Mutations in a minibinder against a helix-turn-helix domain-containing protein

The target is a helix-turn-helix domain-containing protein from Alphaproteobacteria.

Target sequence: MTLRSNLMTALRHEVKRWNVTQAEAAARLGISQPRLNKLVKGRFNEFRLDTLAELASKAGLTLRMTIAAPKPPPKKKRAAEKTPVAA

Starting binder sequence: SIEEKAQEITNNYFNMFLNVRRLAKEAASSGFDAEEARKLARQIMDRLEEMADKELEELEEEEAREEKKKNQ

Co-folded model of the target and the binder:
């Protein structure tokens, strides 16, 4: 696995989540349909890291990856947690 | 898990990559020697990618060795 392949996987997953045509996905990302097709096929070596970063930003992934990568630790009390006191 | 470690490595290096890219754009906008700023930023970003890929490869190799031990 590589940095590019991991980013490509995240991009492909996000594009799938949009559930739109490849034409619409290409328009959102600002790239051609043939280039989108390469992205969907996972051809990460044909994209520069700069390009992947720009596409991730347009997809909104850079904010999610930086903020949501560590899932907020559950600060809520676990109701399944045991009795409180051991006296 | 290996997946959590891989995600952490990816996120850390990607954030560093984004920060270097942002600083290069700010330097270019400030009227400093923009070509030198971009060239240096490119070198740093290339090194960051190499370091990330090496860490990810080492993680995979460690996992493969552990899998072999379990299967013996």
């Amino acid at each position: 696995m590589t940095l590019r392949s991991n980013l490509m996987t995240a991009l492909r997953h996000e594009v799938k989540r949009w559930n739109v045509t490849q034409a619409e996905a290409a328009a959102r990302l600002g790239i051609s349909q043939p280039r989108l097709n390469k992205l969907v096929k996972g051809r990460f070596n044909e994209f520069r890291l700069d390009t992947l970063a720009e596409l991730a930003s347009k997809a909104g992934l850079t904010l999610r990856m930086t903020i949501a990568a560590p899932k907020p630790p559950p600060k809520k009390k676990r109701a399944a947690e045991k009795t409180p006191v051991a006296a | 898990s290996i997946e959590e470690k891989a995600q952490e490595i990816t996120n850390n290096y990607f954030n560093m990559f984004l920060n270097v890219r942002r600083l290069a754009k700010e330097a270019a906008s400030s009227g400093f020697d923009a070509e030198e700023a971009r060239k240096l930023a490119r070198q740093i970003m290339d090194r960051l990618e190499e370091m990330a890929d090496k860490e990810l490869e080492e993680l995979e190799e460690e996992e493969a060795r552990e899998e072999k031990k379990k299967n013996q």

All structures and outcomes described here are computed predictions, and none is an experimental measurement.

The first mutant of the binder is Asn11→Trp/Phe14→Ile/Phe17→Ile, all in its first helix. In the parent, meaning the best design so far, Asn11 touches target Met65, Phe14 lies against target Leu7, Ala53, Thr62 and Met65, and Phe17 covers target Leu49, Asp50 and Ala53. The combination is predicted to be tolerated, with no clear gain, so the parent stays. The binder shifts, and Trp11 spreads over target Leu7, Ala10, Ala56, Leu61, Thr62 and Met65. Ile14 meets target Leu3, Leu7 and Ala53, while Ile17 keeps only Leu49. The new ring may compensate for the smaller side chains and for losses elsewhere, including the salt bridge from binder Arg42 to target Asp50.

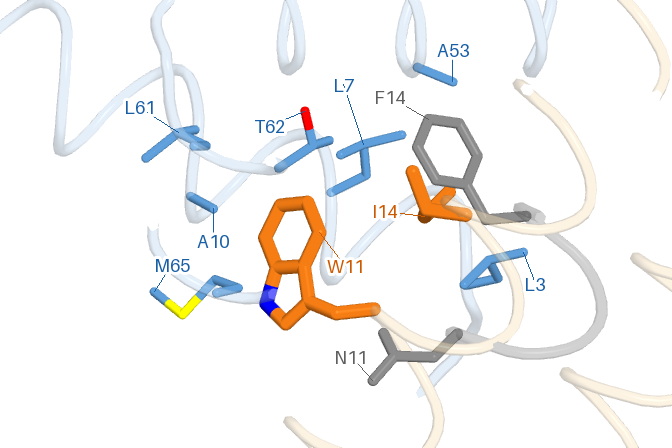
Phe14→Ile and Asn11→Trp near target Leu3, Leu7, Ala10, Ala53 and Met65, with old side chains in gray, new ones in orange and target residues in blue. Here and below, any dashes link polar atoms that lie close in one sampled model; the description keeps to bonds found in a majority of the models.

Asn15→Ser/Phe17→Asn/Met45→Asp alters the ring that covers target Leu49, Asp50 and Ala53, along with Asn15 and Met45, which only graze target Thr66 and Asp50, respectively. The modelled interaction gets much weaker, and the binder can no longer be placed reliably. Asn17 would offer a polar amide to a partly nonpolar surface, and Asp45 would bring a negative charge near target Asp50. Either could contribute.

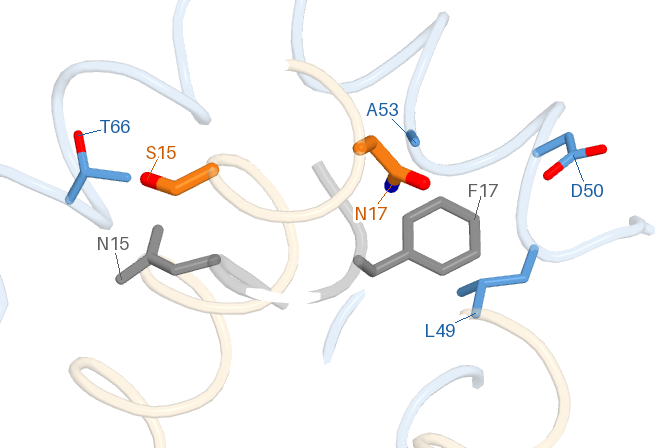
Phe17→Asn and Asn15→Ser, overlaid on the parent's pose, with target Leu49, Asp50, Ala53 and Thr66.

Phe17→Tyr/Asp53→Ile pairs a change to the same ring with one in the second helix, where binder Asp53 touches target Thr2 and hydrogen-bonds to the backbone of Leu3. This mutant comes out far behind in the prediction, with no dependable arrangement of the two chains. Tyrosine preserves the ring, whereas isoleucine has no side-chain group that can make the hydrogen bond, so position 53 is the likelier cause.

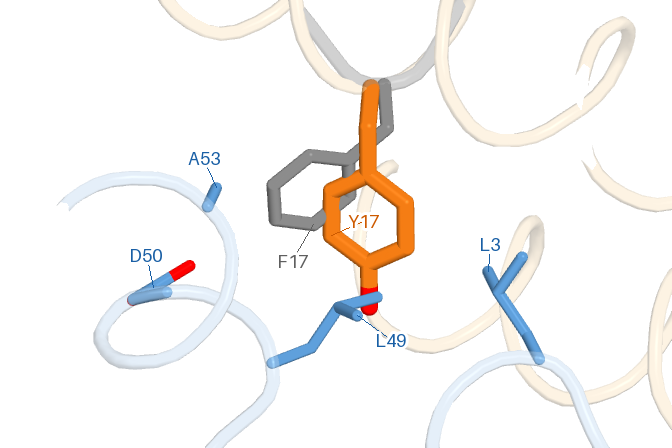
Phe17→Tyr, overlaid on the parent's pose, with target Leu3, Leu49, Asp50 and Ala53.

In Leu56→Tyr/Glu60→Leu, both positions face the target's N-terminus. Leu56 rests on target Met1 and Thr2, and Glu60 lies against Met1 and hydrogen-bonds to its backbone. The pair is predicted to be damaging, and the binding geometry becomes uncertain. Leucine cannot replace the glutamate's hydrogen bond, and tyrosine may fit poorly where a leucine sat.

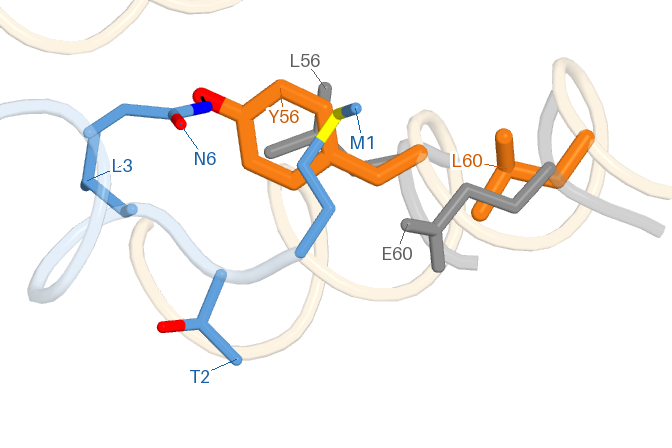
Leu56→Tyr and Glu60→Leu beside target Met1, Thr2, Leu3 and Asn6.

The mutant Ile2→Ala/Asp53→Val changes a residue that contacts target Met1 and the aspartate that bonds to the backbone of target Leu3. It falls well behind the parent in the prediction and yields no trustworthy complex. Again a nonpolar, β-branched residue replaces the aspartate, although reduced cover of Met1 by the short alanine could also matter.

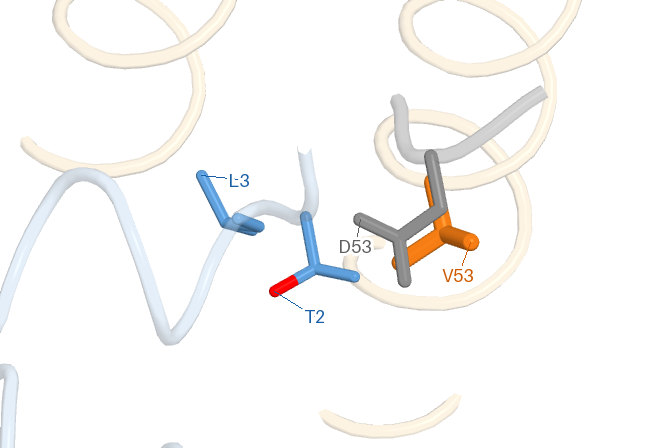
Asp53→Val beside target Thr2 and Leu3.

Ile2→Gln/Phe17→Asn/Glu49→Asp involves both helices. Ile2 touches target Met1, Phe17 covers target Leu49, Asp50 and Ala53, and binder Glu49 forms a salt bridge with target Arg4 while lying against Leu49. A large weakening of the modelled interaction follows, leaving the pose unresolved. Two hydrophobic side chains become polar, and aspartate, though still negative, may be too short to reach the arginine.

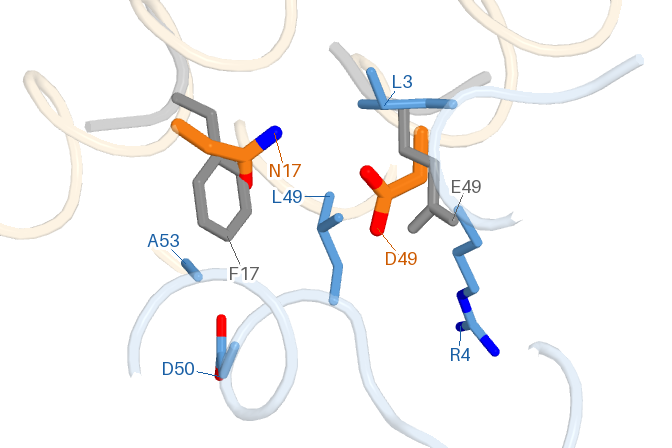
Glu49→Asp and Phe17→Asn, overlaid on the parent's pose, with target Arg4, Leu49, Asp50 and Ala53.

Ala6→Gly/Leu56→Lys replaces two binder residues that sit against target Met1, with Leu56 also reaching Thr2. The prediction finds this severely damaging and gives no reliable placement. Glycine removes a methyl group and tends to loosen a helix, while lysine brings positive charge close to the target's N-terminus. Both plausibly disturb the nonpolar surroundings of the methionine.

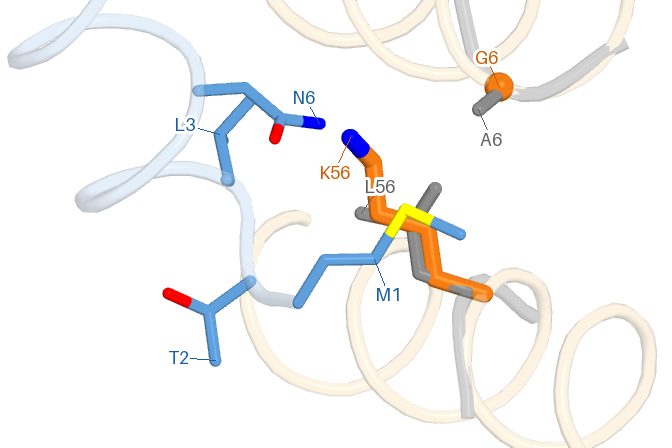
Leu56→Lys and Ala6→Gly, overlaid on the parent's pose, with target Met1, Thr2, Leu3 and Asn6.

Phe14→Trp/Leu56→Ile enlarges the ring that meets target Leu7, Ala53, Thr62 and Met65, and reshapes the side chain on target Met1 and Thr2. The modelled interaction becomes far weaker, and no convincing complex emerges. Both positions remain hydrophobic, so shape is the probable problem. Tryptophan may be too bulky at 14, or the branching of isoleucine may not suit 56.

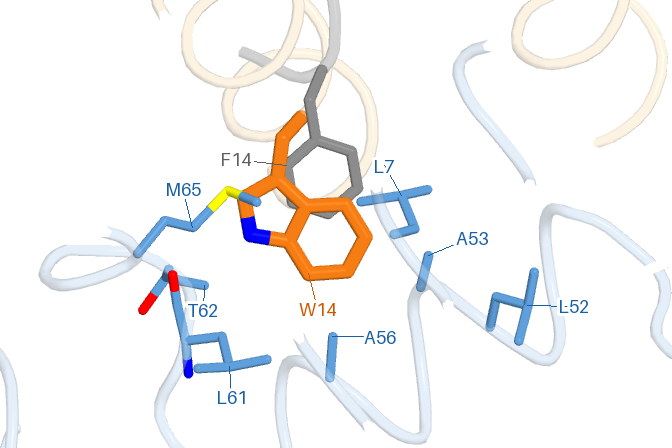
Phe14→Trp among target Leu7, Ala53, Ala56, Leu61, Thr62 and Met65.

Thr10→Val/Asn11→Phe changes neighbors in the first helix. Thr10 touches target Leu3 and Asn6 and hydrogen-bonds to the latter, while Asn11 touches target Met65. The mutant comes out behind in the prediction, with its position on the target in doubt. Valine resembles threonine in shape but lacks the hydroxyl, so the lost hydrogen bond is one candidate. Crowding between the new ring and binder Phe14 is another.

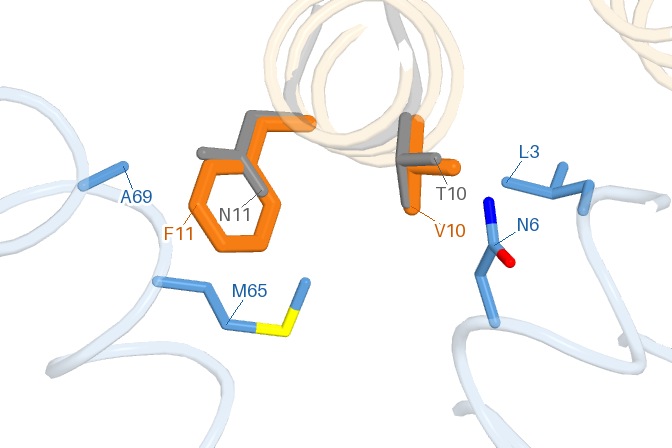
Thr10→Val and Asn11→Phe, overlaid on the parent's pose, with target Leu3, Asn6, Met65 and Ala69.

With Ile2→Lys/Glu49→Met, the residues replaced are the isoleucine on target Met1 and the glutamate paired with target Arg4. The predicted damage is large, and the model settles on no clear binding mode. Methionine might still lie against target Leu49, but it cannot form the salt bridge, and lysine adds charge at a nonpolar contact.

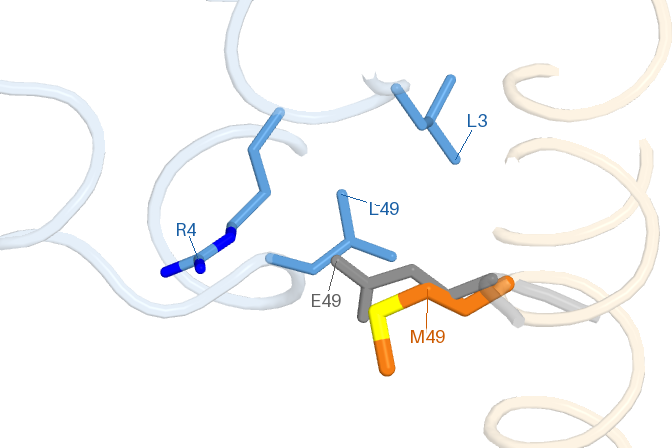
Glu49→Met with target Leu3, Arg4 and Leu49.

Phe17→Tyr/Leu59→Ile returns to the ring on target Leu49, Asp50 and Ala53, together with a leucine that only brushes target Met1. The modelled interaction is essentially unchanged, and the parent is retained. Tyr17 keeps the ring's contacts and adds a hydrogen bond to the backbone of target Asp50, and Ile59 now rests on Met1. Loss of the salt bridge from binder Arg42 to Asp50 may offset these gains. Since Tyr17 is acceptable here, the earlier result for Phe17→Tyr/Asp53→Ile points more firmly to position 53.

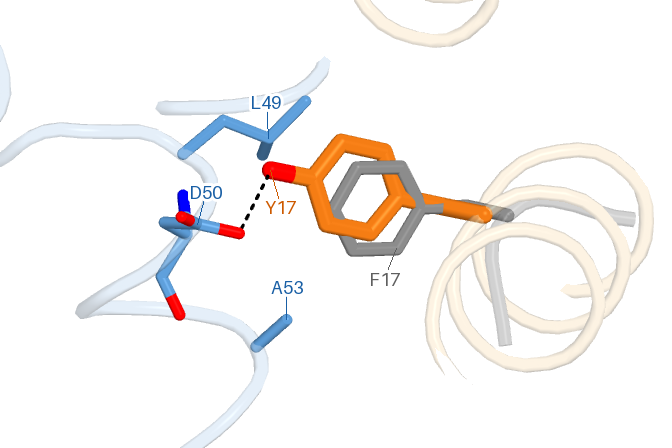
Phe17→Tyr with target Leu49, Asp50 and Ala53.

Phe14→Pro/Met45→Lys/Glu60→Gln affects the ring beside target Leu7 and Ala53, a marginal contact with target Asp50, and the hydrogen bond to the backbone of target Met1. In the prediction it trails the parent by a wide margin and has no dependable pose. Proline lacks the backbone NH needed in the middle of a helix and could distort the binding face, though the two changes of charge may also contribute.

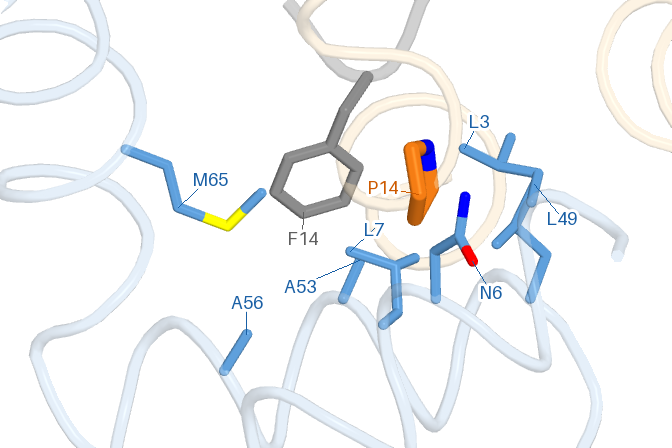
Phe14→Pro, overlaid on the parent's pose, with target Leu3, Leu7, Leu49, Ala53 and Met65.

Phe17→Glu/Asp53→Val/Glu60→Asp changes the ring over target Leu49, Asp50 and Ala53 and both acids that bond to the backbone of target Met1 and Leu3. The modelled interaction weakens sharply, and the complex is poorly defined. Glu17 would probably be repelled by target Asp50, Val53 cannot make the aspartate's hydrogen bond, and Asp60 may fall short of its partner.

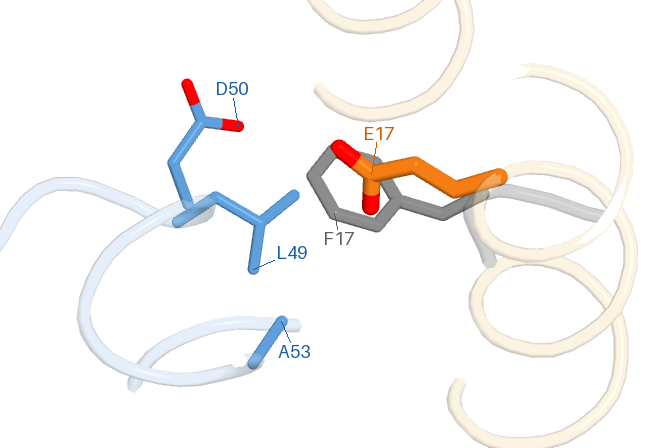
Phe17→Glu, overlaid on the parent's pose, with target Leu49, Asp50 and Ala53.

Arg42→Leu/Glu49→Phe/Asp53→Glu lies wholly in the second helix. Arg42 pairs with target Asp50 despite the like charge of nearby Arg48, Glu49 pairs with target Arg4, and Asp53 bonds to the backbone of target Leu3. These mutations are predicted to be very damaging, and no reliable docking remains. Neither salt bridge can survive, and the longer acid at 53 may be misaligned. Other mutants tolerate losing the Arg42 bridge, which makes positions 49 and 53 the stronger suspects.

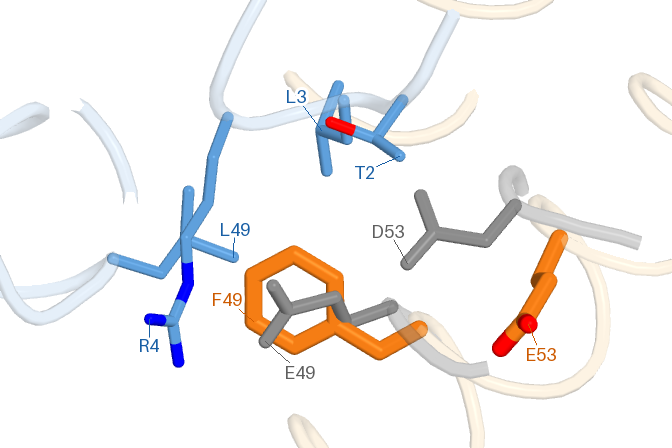
Glu49→Phe and Asp53→Glu, overlaid on the parent's pose, with target Thr2, Leu3, Arg4 and Leu49.

In Asn11→Phe/Phe14→Val/Ala52→Gly, the original residues are the asparagine on target Met65, the ring on target Leu7, Ala53, Thr62 and Met65, and an alanine against target Leu3. This mutant comes out ahead in the prediction and becomes the parent. Phe11 contacts target Leu7, Ala10, Thr62 and Met65, while Val14 retains Leu7 and Ala53. Gly52 hardly reaches target Leu3, but binder Tyr13 now meets it. Binder Leu18 gains the contact with target Ala53 that Phe17 loses, and binder Arg21 bonds to the backbone of target Asp50. Phe11 fared poorly alongside Val10 and Phe14, so it may need a smaller neighbor one helical turn away, the hydroxyl of Thr10, or both. No mutation can be credited alone.

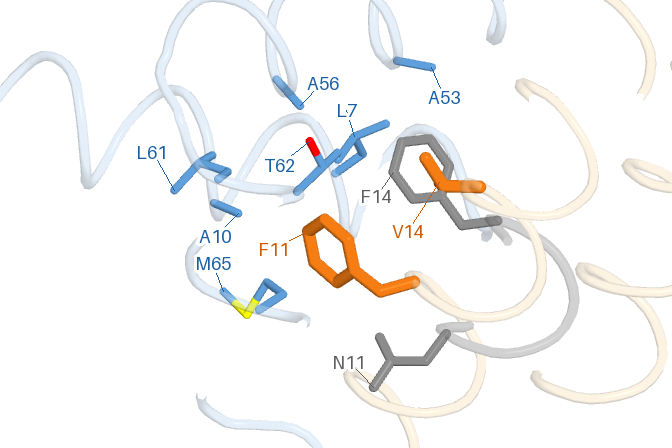
Phe14→Val and Asn11→Phe with target Leu7, Ala10, Ala53, Thr62 and Met65.

Arg21→Leu/Glu60→Ala/Gln72→Asn is made on this new parent. Arg21 forms a salt bridge with target Glu54 and bonds to the backbone of Asp50, Glu60 bonds to the backbone of target Met1, and Gln72 makes no lasting contact. The modelled interaction gets far weaker, with no credible placement of the binder. The loss of polar anchors at both ends of the interface is a likelier explanation than the change at the binder's tail.

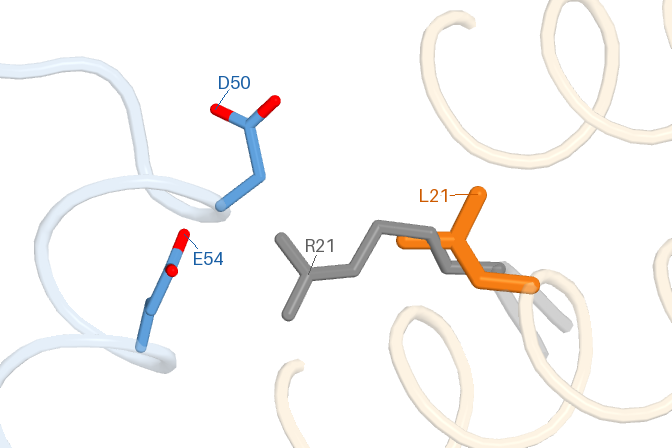
Arg21→Leu, overlaid on the parent's pose, with target Asp50 and Glu54.

Phe17→Val/Ser29→Ala combines a change to the ring, now resting on target Leu49 and Asp50, with one at a serine that has no regular contact with the target. The pair is predicted to be highly advantageous and is carried forward as the parent. Val17 touches only target Asp50, and Ala29 stays clear of the target, so the contacts do not explain the gain. A compact side chain at 17 might let the helix settle better, and alanine generally stabilizes a helix more than serine does, but these effects are not separated.

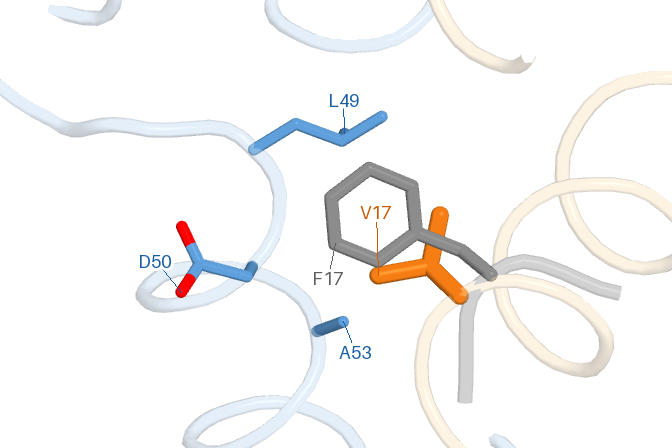
Phe17→Val with target Leu49, Asp50 and Ala53.

Met45→Lys/Lys54→Arg/Glu60→Ala changes a methionine that now lies against target Asp50, a lysine without a persistent target contact, and the glutamate bonded to target Met1. The mutant ends far behind in the prediction, its pose is uncertain, and the parent stands. Lys45 might be expected to pair with the aspartate, but no net benefit appears. Every mutant that alters Glu60 is predicted to be weaker, which implicates that residue, although it is never changed alone.

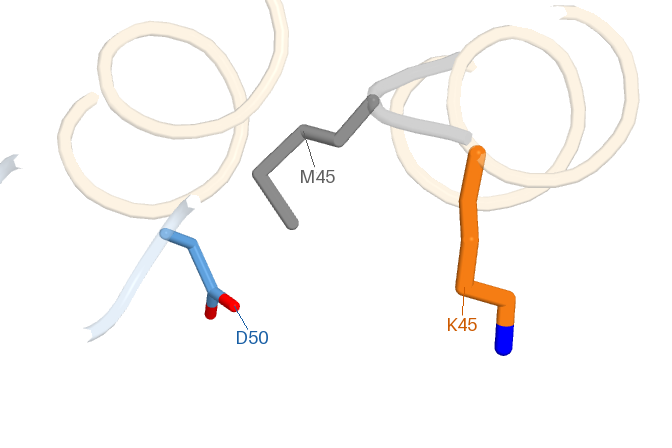
Met45→Lys, overlaid on the parent's pose, with target Asp50.

The best design overall carries Asn11→Phe/Phe14→Val/Phe17→Val/Ser29→Ala/Ala52→Gly. It comes out far ahead of the starting binder in the prediction, and its interface is modelled with confidence.

Final binder sequence: SIEEKAQEITFNYVNMVLNVRRLAKEAAASGFDAEEARKLARQIMDRLEEMGDKELEELEEEEAREEKKKNQ

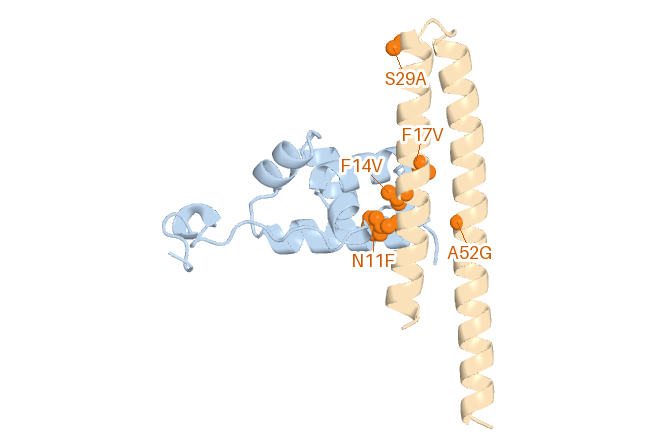
The whole final complex, with the target in pale blue, the binder in pale orange and side chains that differ from the start as orange spheres.

Against this target, the predictions favor a first helix with an aromatic residue at position 11, covering target Leu7, Ala10, Leu61, Thr62 and Met65, followed by compact hydrophobic residues at 14 and 17. Binder Val14 and Leu18 meet target Ala53, while Ile2, Ala6, Tyr13 and Leu56 provide nonpolar cover for target Met1 and Leu3. Around this packing, the favored design keeps its polar partners: binder Thr10 for target Asn6, Arg21 for Asp50 and Glu54, and Glu49 for Arg4, with binder Asp53 and Glu60 bonding to the target's N-terminal backbone. Binder Arg42 also pairs with target Asp50 but appears less critical.

The predictions disfavor mutants that remove these polar anchors or alter their length, put tryptophan or proline at 14 or asparagine or glutamate at 17, or introduce lysine beside target Met1. Because every mutant combines several mutations, these preferences are inferred from recurring patterns, and the contribution of any single residue remains uncertain.